User: The target is a B12-binding domain-containing protein from Alphaproteobacteria.

Target sequence: MQQAKIIIGVMGVDQHENGAVAVMRFLREAQMEVSYAGLFNTSETLIEKALAADVDVIGISCHSWEYIHYLPDLMQRLAAGGREVPVVVGGSVLTARDRMELTELGVAGVFPAGSQPDEMIDAIRDLAAVRVQARSEAAQPA

Starting nanobody, numbered sequentially along the chain: QVQLQESGGGLVQAGGSLRLSCAASGNPFSLGLMGWYRQAPGKEREFVAAITRKGKTTYADSVKGRFTISRDNAKNTVYLQMNSLKPEDTAVYYCASVNRGYWGQGTQVTVSS

Backbone model:
């Protein structure tokens, strides 16, 4: 019974860590292993950290409009690398219209301000389950 | 937008078999990491099986050896062959595009003792 492994990061020059810290607390209380990628990530730095930590889900905390510029590049780089790791996005600046645009980019989950923690946790657990199960199988003798 | 539609559910006696299908439509769409999940009444949804774009499969321990996931990329369809069914397999089964977060509406599978 292996834990889901999540990385949370903030992209660009967004300096609003409080939302990311709160999300990490909720996920850790839900028995997930959570790494923090920190502030000022580019697509490259976030992907490198996610790969190094062998995560099941990549989470992006968005509290400024800069995500509009970084997420398409991130999703394109993940696709070009053949990466099937789900990406979720949460934050105070996200609107219902943004949900549609983010879904078209391939984002697997969108959690605007006011989202219920339990709904976010359940969604992330579902998204992580494939890789969690695969790791459990790889750890077993053939 | 992408739409996933499950079919093939129904009522079957214990020990029987069913084959579920999940047809994907929408533009543009390519099947990535696809999965089956199930939810019994009063329980949390649980993972059943997944298949990568290249065909690597993963199964929950409770179904391993009895269920087989497969895909036909030309038809944008994913299948779940369920053999040796047990009453505890009774649930609504959902197809998902896991890395894209799309979910089907679900199909009911009922296994009578």
């Amino acid at each position: 019974m292996q834990q889901a492994k999540i990385i949370i990061g903030v992209m660009g020059v967004d300096q609003h860590e409080n939302g990311a810290v709160a999300v990490m607390r909720f996920l850790r209380e839900a028995q997930m292993e959570v790494s923090y990628a920190g502030l000022f990530n580019t697509s490259e730095t976030l992907i490198e950290k996610a790969l190094a930590a062998d995560v099941d889900v990549i989470g992006i905390s968005c509290h400024s409009w800069e995500y509009i510029h970084y997420l398409p590049d991130l999703m394109q780089r993940l696709a070009a690398g053949g990466r099937e790791v789900p990406v979720v996005v949460g934050g105070s600046v996200l609107t219902a219209r943004d949900r549609m645009e983010l879904t078209e980019l391939g984002v697997a989950g969108v959690f605007p301000a006011g989202s219920q923690p339990d709904e976010m946790i359940d969604a992330i657990r579902d998204l992580a389950a494939v890789r969690v199960q695969a790791r459990s199988e790889a750890a077993q003798p053939a | 937008q992408v739409q996933l539609q499950e079919s093939g559910g129904g009522l079957v006696q214990a020990g029987g078999s069913l084959r579920l299908s999940c047809a994907a439509s929408g533009n543009p769409f390519s099947l990535g990491l696809m999965g089956w999940y199930r939810q019994a009444p009063g329980k949390e949804r649980e993972f059943v099986a997944a298949i990568t774009r290249k065909g690597k499969t993963t199964y929950a321990d409770s179904v391993k050896g009895r269920f087989t996931i497969s895909r036909d990329n030309a038809k944008n369809t994913v299948y779940l062959q369920m053999n040796s069914l047990k009453p505890e397999d009774t649930a609504v089964y959902y197809c998902a595009s896991v890395n894209r977060g799309y979910w089907g509406q679900g199909t009911q599978v009922t296994v009578s003792s």

Reply: Every structure and binding outcome discussed here is computed rather than measured.

User: With the starting design as the reference, what does V98Y in CDR3 do?

Reply: It is predicted to be very harmful. The binder's Val98 rests against the target's Leu127 and Val130, whereas the tyrosine variant cannot be placed reliably. A large, polar-tipped ring may not fit this hydrophobic patch.

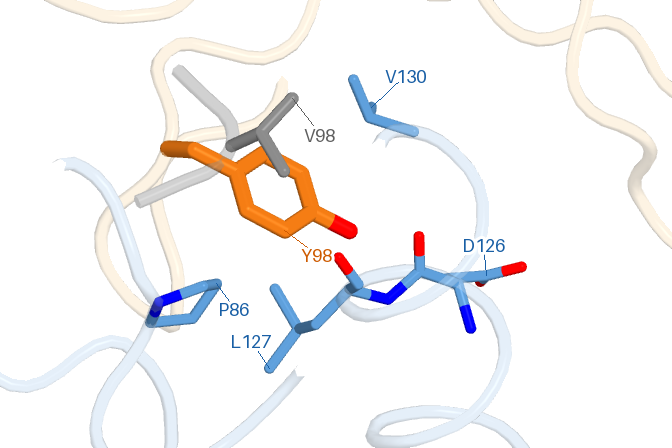
V98Y overlaid on the reference pose near target Leu127 and Val130, with the old side chain gray, the new one orange and target residues blue. These views use one predicted model apiece and draw its polar contacts as dashes; a bond that most other predictions lack is treated as absent in the text.

User: What about Y59N in CDR2?

Reply: This replacement is predicted to be harmless. The binder's Tyr59 hydrogen-bonds through its backbone to the target's Gln133 and Glu137, and asparagine keeps only the Gln133 bond. The ring and the second bond both seem dispensable. The reference stays.

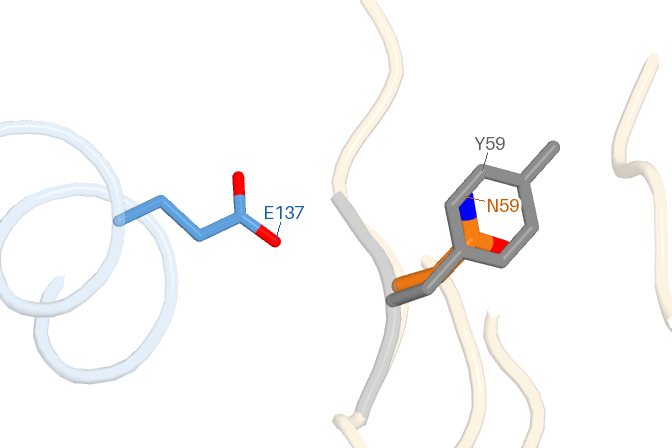
Y59N beside target Glu137.

User: And N99F in CDR3?

Reply: The variant scores far below the reference. The binder's Asn99 lies against the target's Glu84, and with phenylalanine no dependable binding position emerges. A bulky nonpolar group may suit this acidic loop residue poorly.

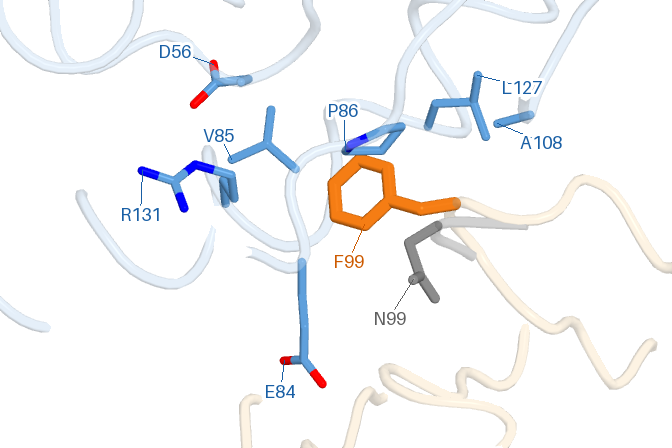
N99F overlaid on the reference pose near target Glu84, Val85 and Pro86.

User: How do R53N and T58Q fare together in CDR2?

Reply: They bring a large predicted loss. In the reference, Arg53 makes a backbone hydrogen bond to the target's Glu84, and Thr58 sits against the target's Gln133 and Ala134. The variant's placement is uncertain, and this pairing cannot show which replacement is responsible.

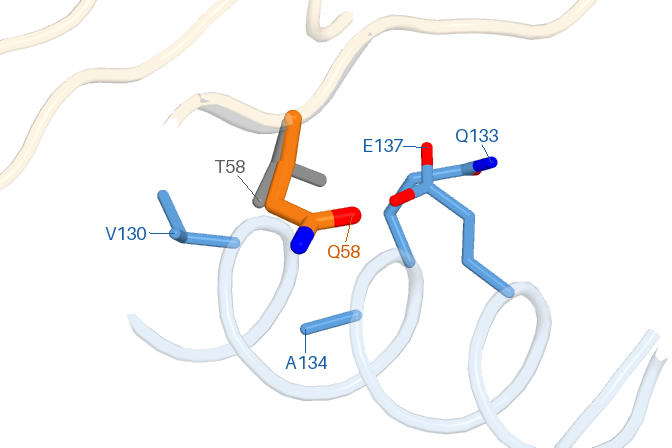
T58Q overlaid on the reference pose near target Gln133, Ala134 and Glu137.

User: What happens with R100F in CDR3?

Reply: It scores far below the reference. The binder's Arg100 lies against the target's Gly106, but the phenylalanine variant has no trustworthy pose. A flexible, charged side chain may suit this loop better than a rigid ring, though that one contact explains little.

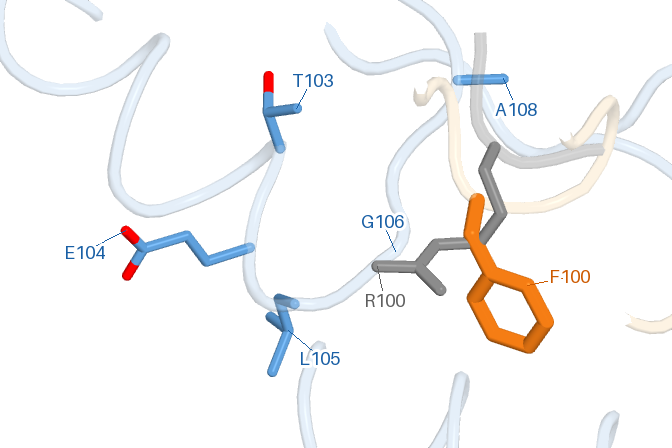
R100F near target Thr103, Glu104 and Gly106.

User: Suppose L33I in CDR1 is combined with Y59F.

Reply: The pair scores level with the reference, which stays. Like leucine, the binder's Ile33 touches the target's Glu84 and Val130, although the backbone hydrogen bond to Glu84 disappears. The binder's Phe59 keeps both backbone bonds, and its Thr58 gains a hydrogen bond to the target's Glu137. These conservative replacements appear to preserve the fit.

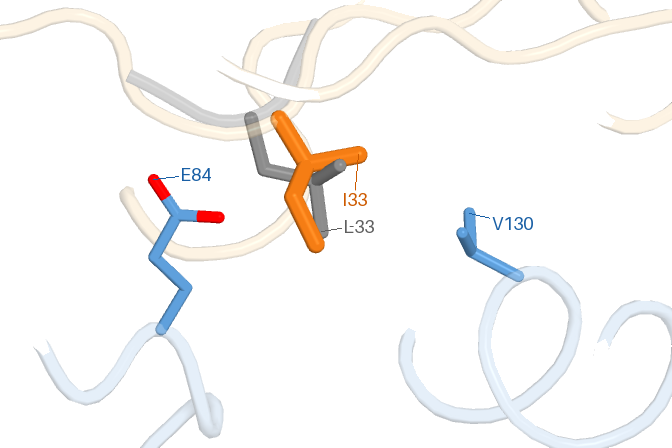
L33I beside target Glu84 and Val130.

User: And L33D?

Reply: It is predicted to be very harmful. The binder's Leu33 contacts the target's Glu84 and Val130, while the aspartate variant lacks a convincing placement. Its negative charge would probably repel the glutamate and make a poor partner for the valine.

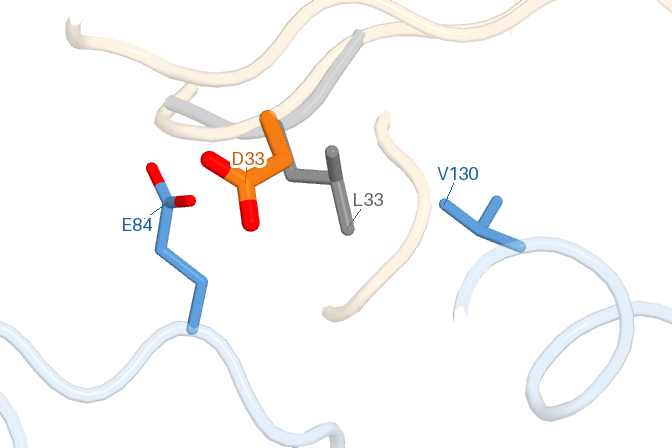
L33D overlaid on the reference pose near target Glu84 and Val130.

User: What about G32I in CDR1 with N99V?

Reply: The result is a large predicted loss. The binder's Gly32 only grazes the target's Glu84, and its Asn99 rests on that same residue. With both replaced, the complex becomes uncertain. Two branched, nonpolar side chains may crowd the acidic loop, but their effects cannot be separated.

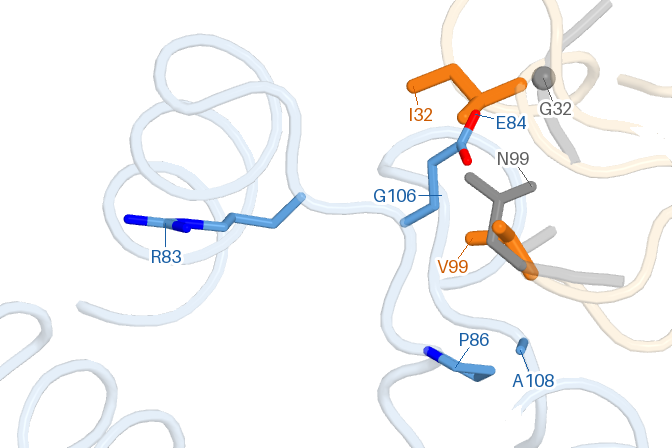
N99V and G32I overlaid on the reference pose near target Arg83, Glu84 and Pro86.

User: How does V98F do?

Reply: It scores far below the reference. Valine's contacts with the target's Leu127 and Val130 give way to an unreliable pose. Phenylalanine lacks tyrosine's hydroxyl and also fares badly, so the ring's bulk is the likelier problem.

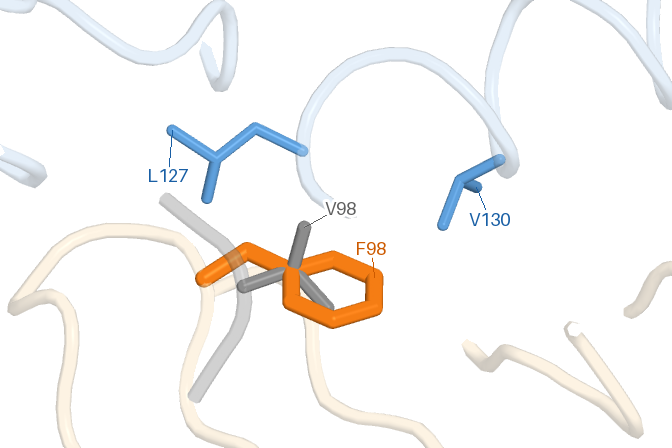
V98F overlaid on the reference pose near target Leu127 and Val130.

User: And V98L?

Reply: This is predicted to be very harmful too. Leucine is chemically suited to the target's Leu127 and Val130, yet the variant does not dock convincingly. Shape may matter as well as size: valine branches at the beta carbon, next to the backbone, whereas leucine branches farther out.

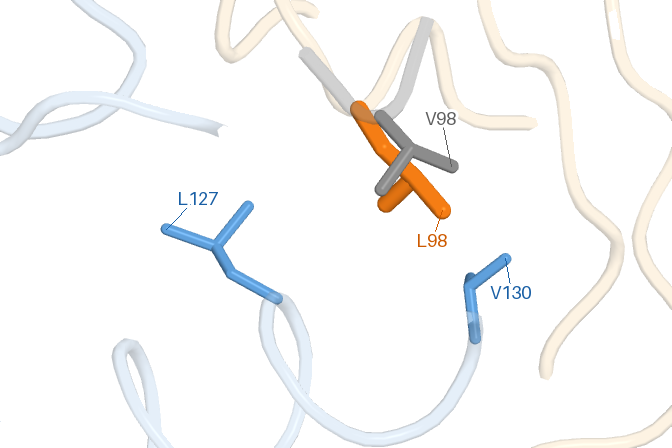
V98L beside target Leu127 and Val130.

User: What does L33Y do?

Reply: It gives a large predicted loss. Leucine fits against the target's Glu84 and Val130, but tyrosine leaves the binder's position in doubt. With isoleucine tolerated in a pair and aspartate disfavored, this spot seems to want a medium-sized aliphatic side chain.

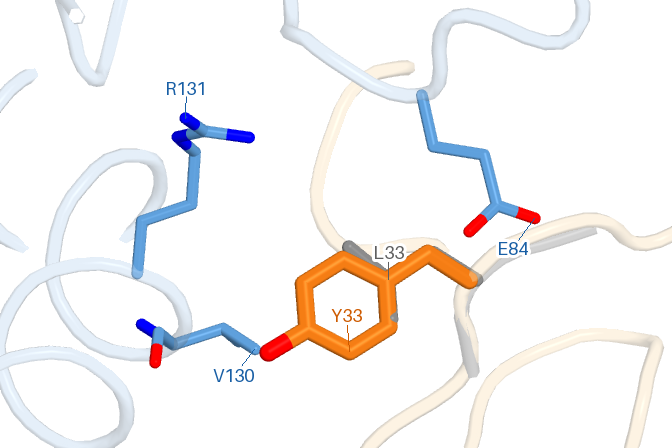
L33Y overlaid on the reference pose near target Glu84, Val130 and Arg131.

User: What about R53N together with V98I?

Reply: This variant scores above the reference and takes its place, so both replacements carry forward. The binder's Asn53 keeps the backbone hydrogen bond to the target's Glu84, while its Ile98 touches the target's Leu127 but no longer Val130. The backbone bonds from binder Leu33 to target Glu84 and from binder Tyr59 to target Glu137 are lost, and the binder's Asp61 comes near the like-charged Glu137.

These contacts do not explain the gain, and neither replacement can be credited alone. Isoleucine does share valine's beta branching, which may be why it is accommodated. Asparagine's presence here also shifts suspicion for the earlier R53N and T58Q loss toward T58Q.

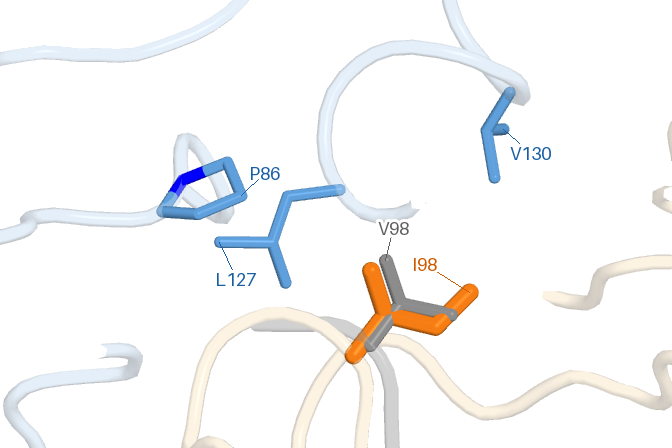
V98I beside target Pro86, Leu127 and Val130.

User: On this new reference, how do T58M and R100S fare?

Reply: Together they are predicted to be very harmful. The binder's Thr58 contacts the target's Gln133 and Ala134, and its Arg100 contacts the target's Gly106, but the variant has no reliable placement. Methionine, like glutamine, may be too long for position 58, or serine may be unable to stand in for arginine.

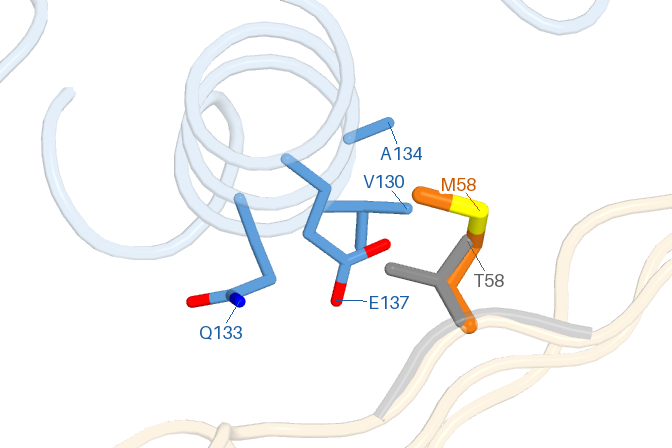
T58M overlaid on the reference pose near target Gln133, Ala134 and Glu137.

User: And G32N with R100N?

Reply: The pair scores far below the reference. It adds a side chain where the binder's Gly32 brushes the target's Glu84 and shortens the one reaching the target's Gly106, and the pose becomes doubtful. Either could be responsible, although every variant so far that removes Arg100 or Gly32 fares poorly.

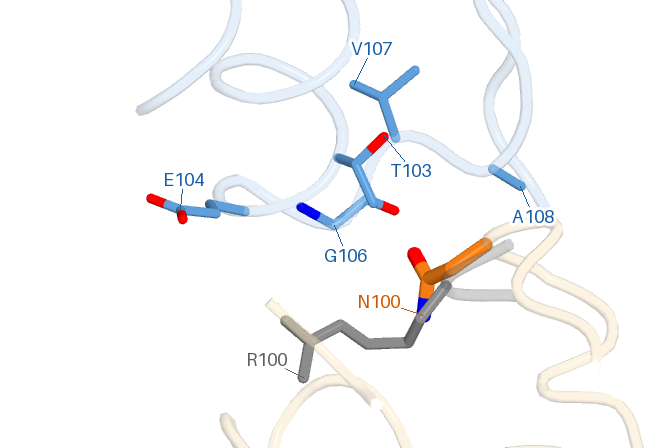
R100N overlaid on the reference pose near target Thr103, Glu104 and Gly106.

User: What does T52W in CDR2 do?

Reply: It is predicted to be helpful, and the variant becomes the reference. The binder's Thr52 hardly reaches the target's Glu84, whereas tryptophan lies against both Glu84 and Val130. Its broad ring probably fills space that threonine leaves empty.

The backbone bonds from binder Leu33 to target Glu84 and from binder Tyr59 to target Glu137 return. The binder's Ile98 now touches the target's Val130, and its Asp61 is no longer close to Glu137, suggesting that the whole nanobody sits better.

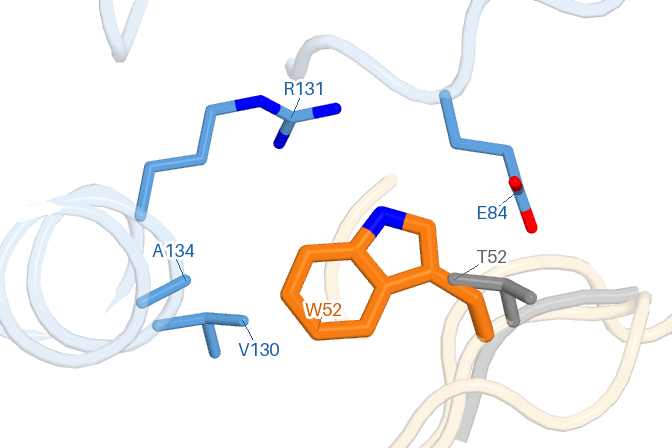
T52W beside target Glu84, Val130, Arg131 and Ala134.

User: And I98Y on that reference?

Reply: A large loss is predicted. The binder's Ile98 contacts the target's Leu127 and Val130, and tyrosine again leaves no credible pose. Even with Trp52 in the binder, there seems to be no room for a ring here.

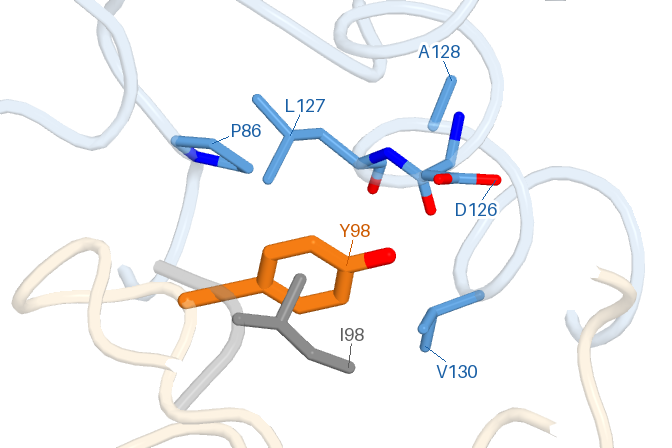
I98Y overlaid on the reference pose near target Asp126, Leu127 and Val130.

User: Which design is best overall?

Reply: The one carrying T52W, R53N and V98I. It scores far above the starting design, and its interface is predicted with confidence.

Its sequence is: QVQLQESGGGLVQAGGSLRLSCAASGNPFSLGLMGWYRQAPGKEREFVAAIWNKGKTTYADSVKGRFTISRDNAKNTVYLQMNSLKPEDTAVYYCASINRGYWGQGTQVTVSS

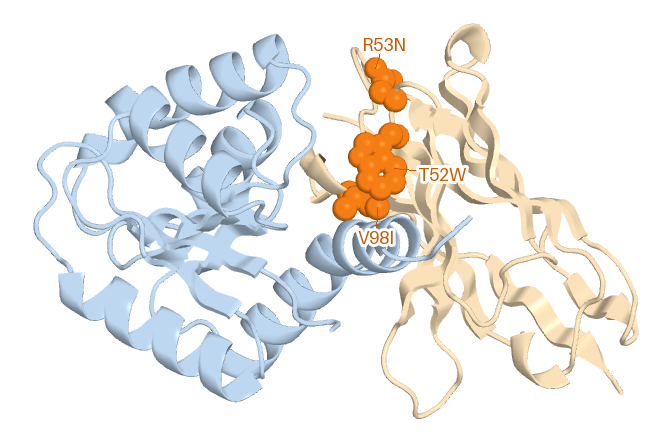
The final complex, with the target pale blue, the binder pale orange and side chains that differ from the start as orange spheres.

User: What does this target want from a binder?

Reply: The predictions favor a hydrophobic cluster around the target's helical Val130, formed by the binder's Leu33, Phe47, Ala50, Trp52 and Ile98. They prefer a medium aliphatic side chain at 33, a large aromatic at 52, and beta-branched valine or isoleucine at 98, which also meets the target's Leu127.

Polar contacts surround that cluster. The target's Glu84 takes backbone hydrogen bonds from the binder's Leu33 and Asn53. The target's Asp126 engages the binder's Tyr37 and Arg45, while its Gln133 and Glu137 engage the binder's Thr58, Tyr59, Asp61 and Lys64. Arg45 and Lys64 form salt bridges, though no variant tests them. Position 59 is permissive, probably because it bonds through its backbone.

The predictions favor keeping the binder's Asn99 and Arg100 and, on evidence from paired replacements only, Gly32 and Thr58. They disfavor leucine or the aromatics tried at 98, aspartate or tyrosine at 33, and phenylalanine at 99 or 100.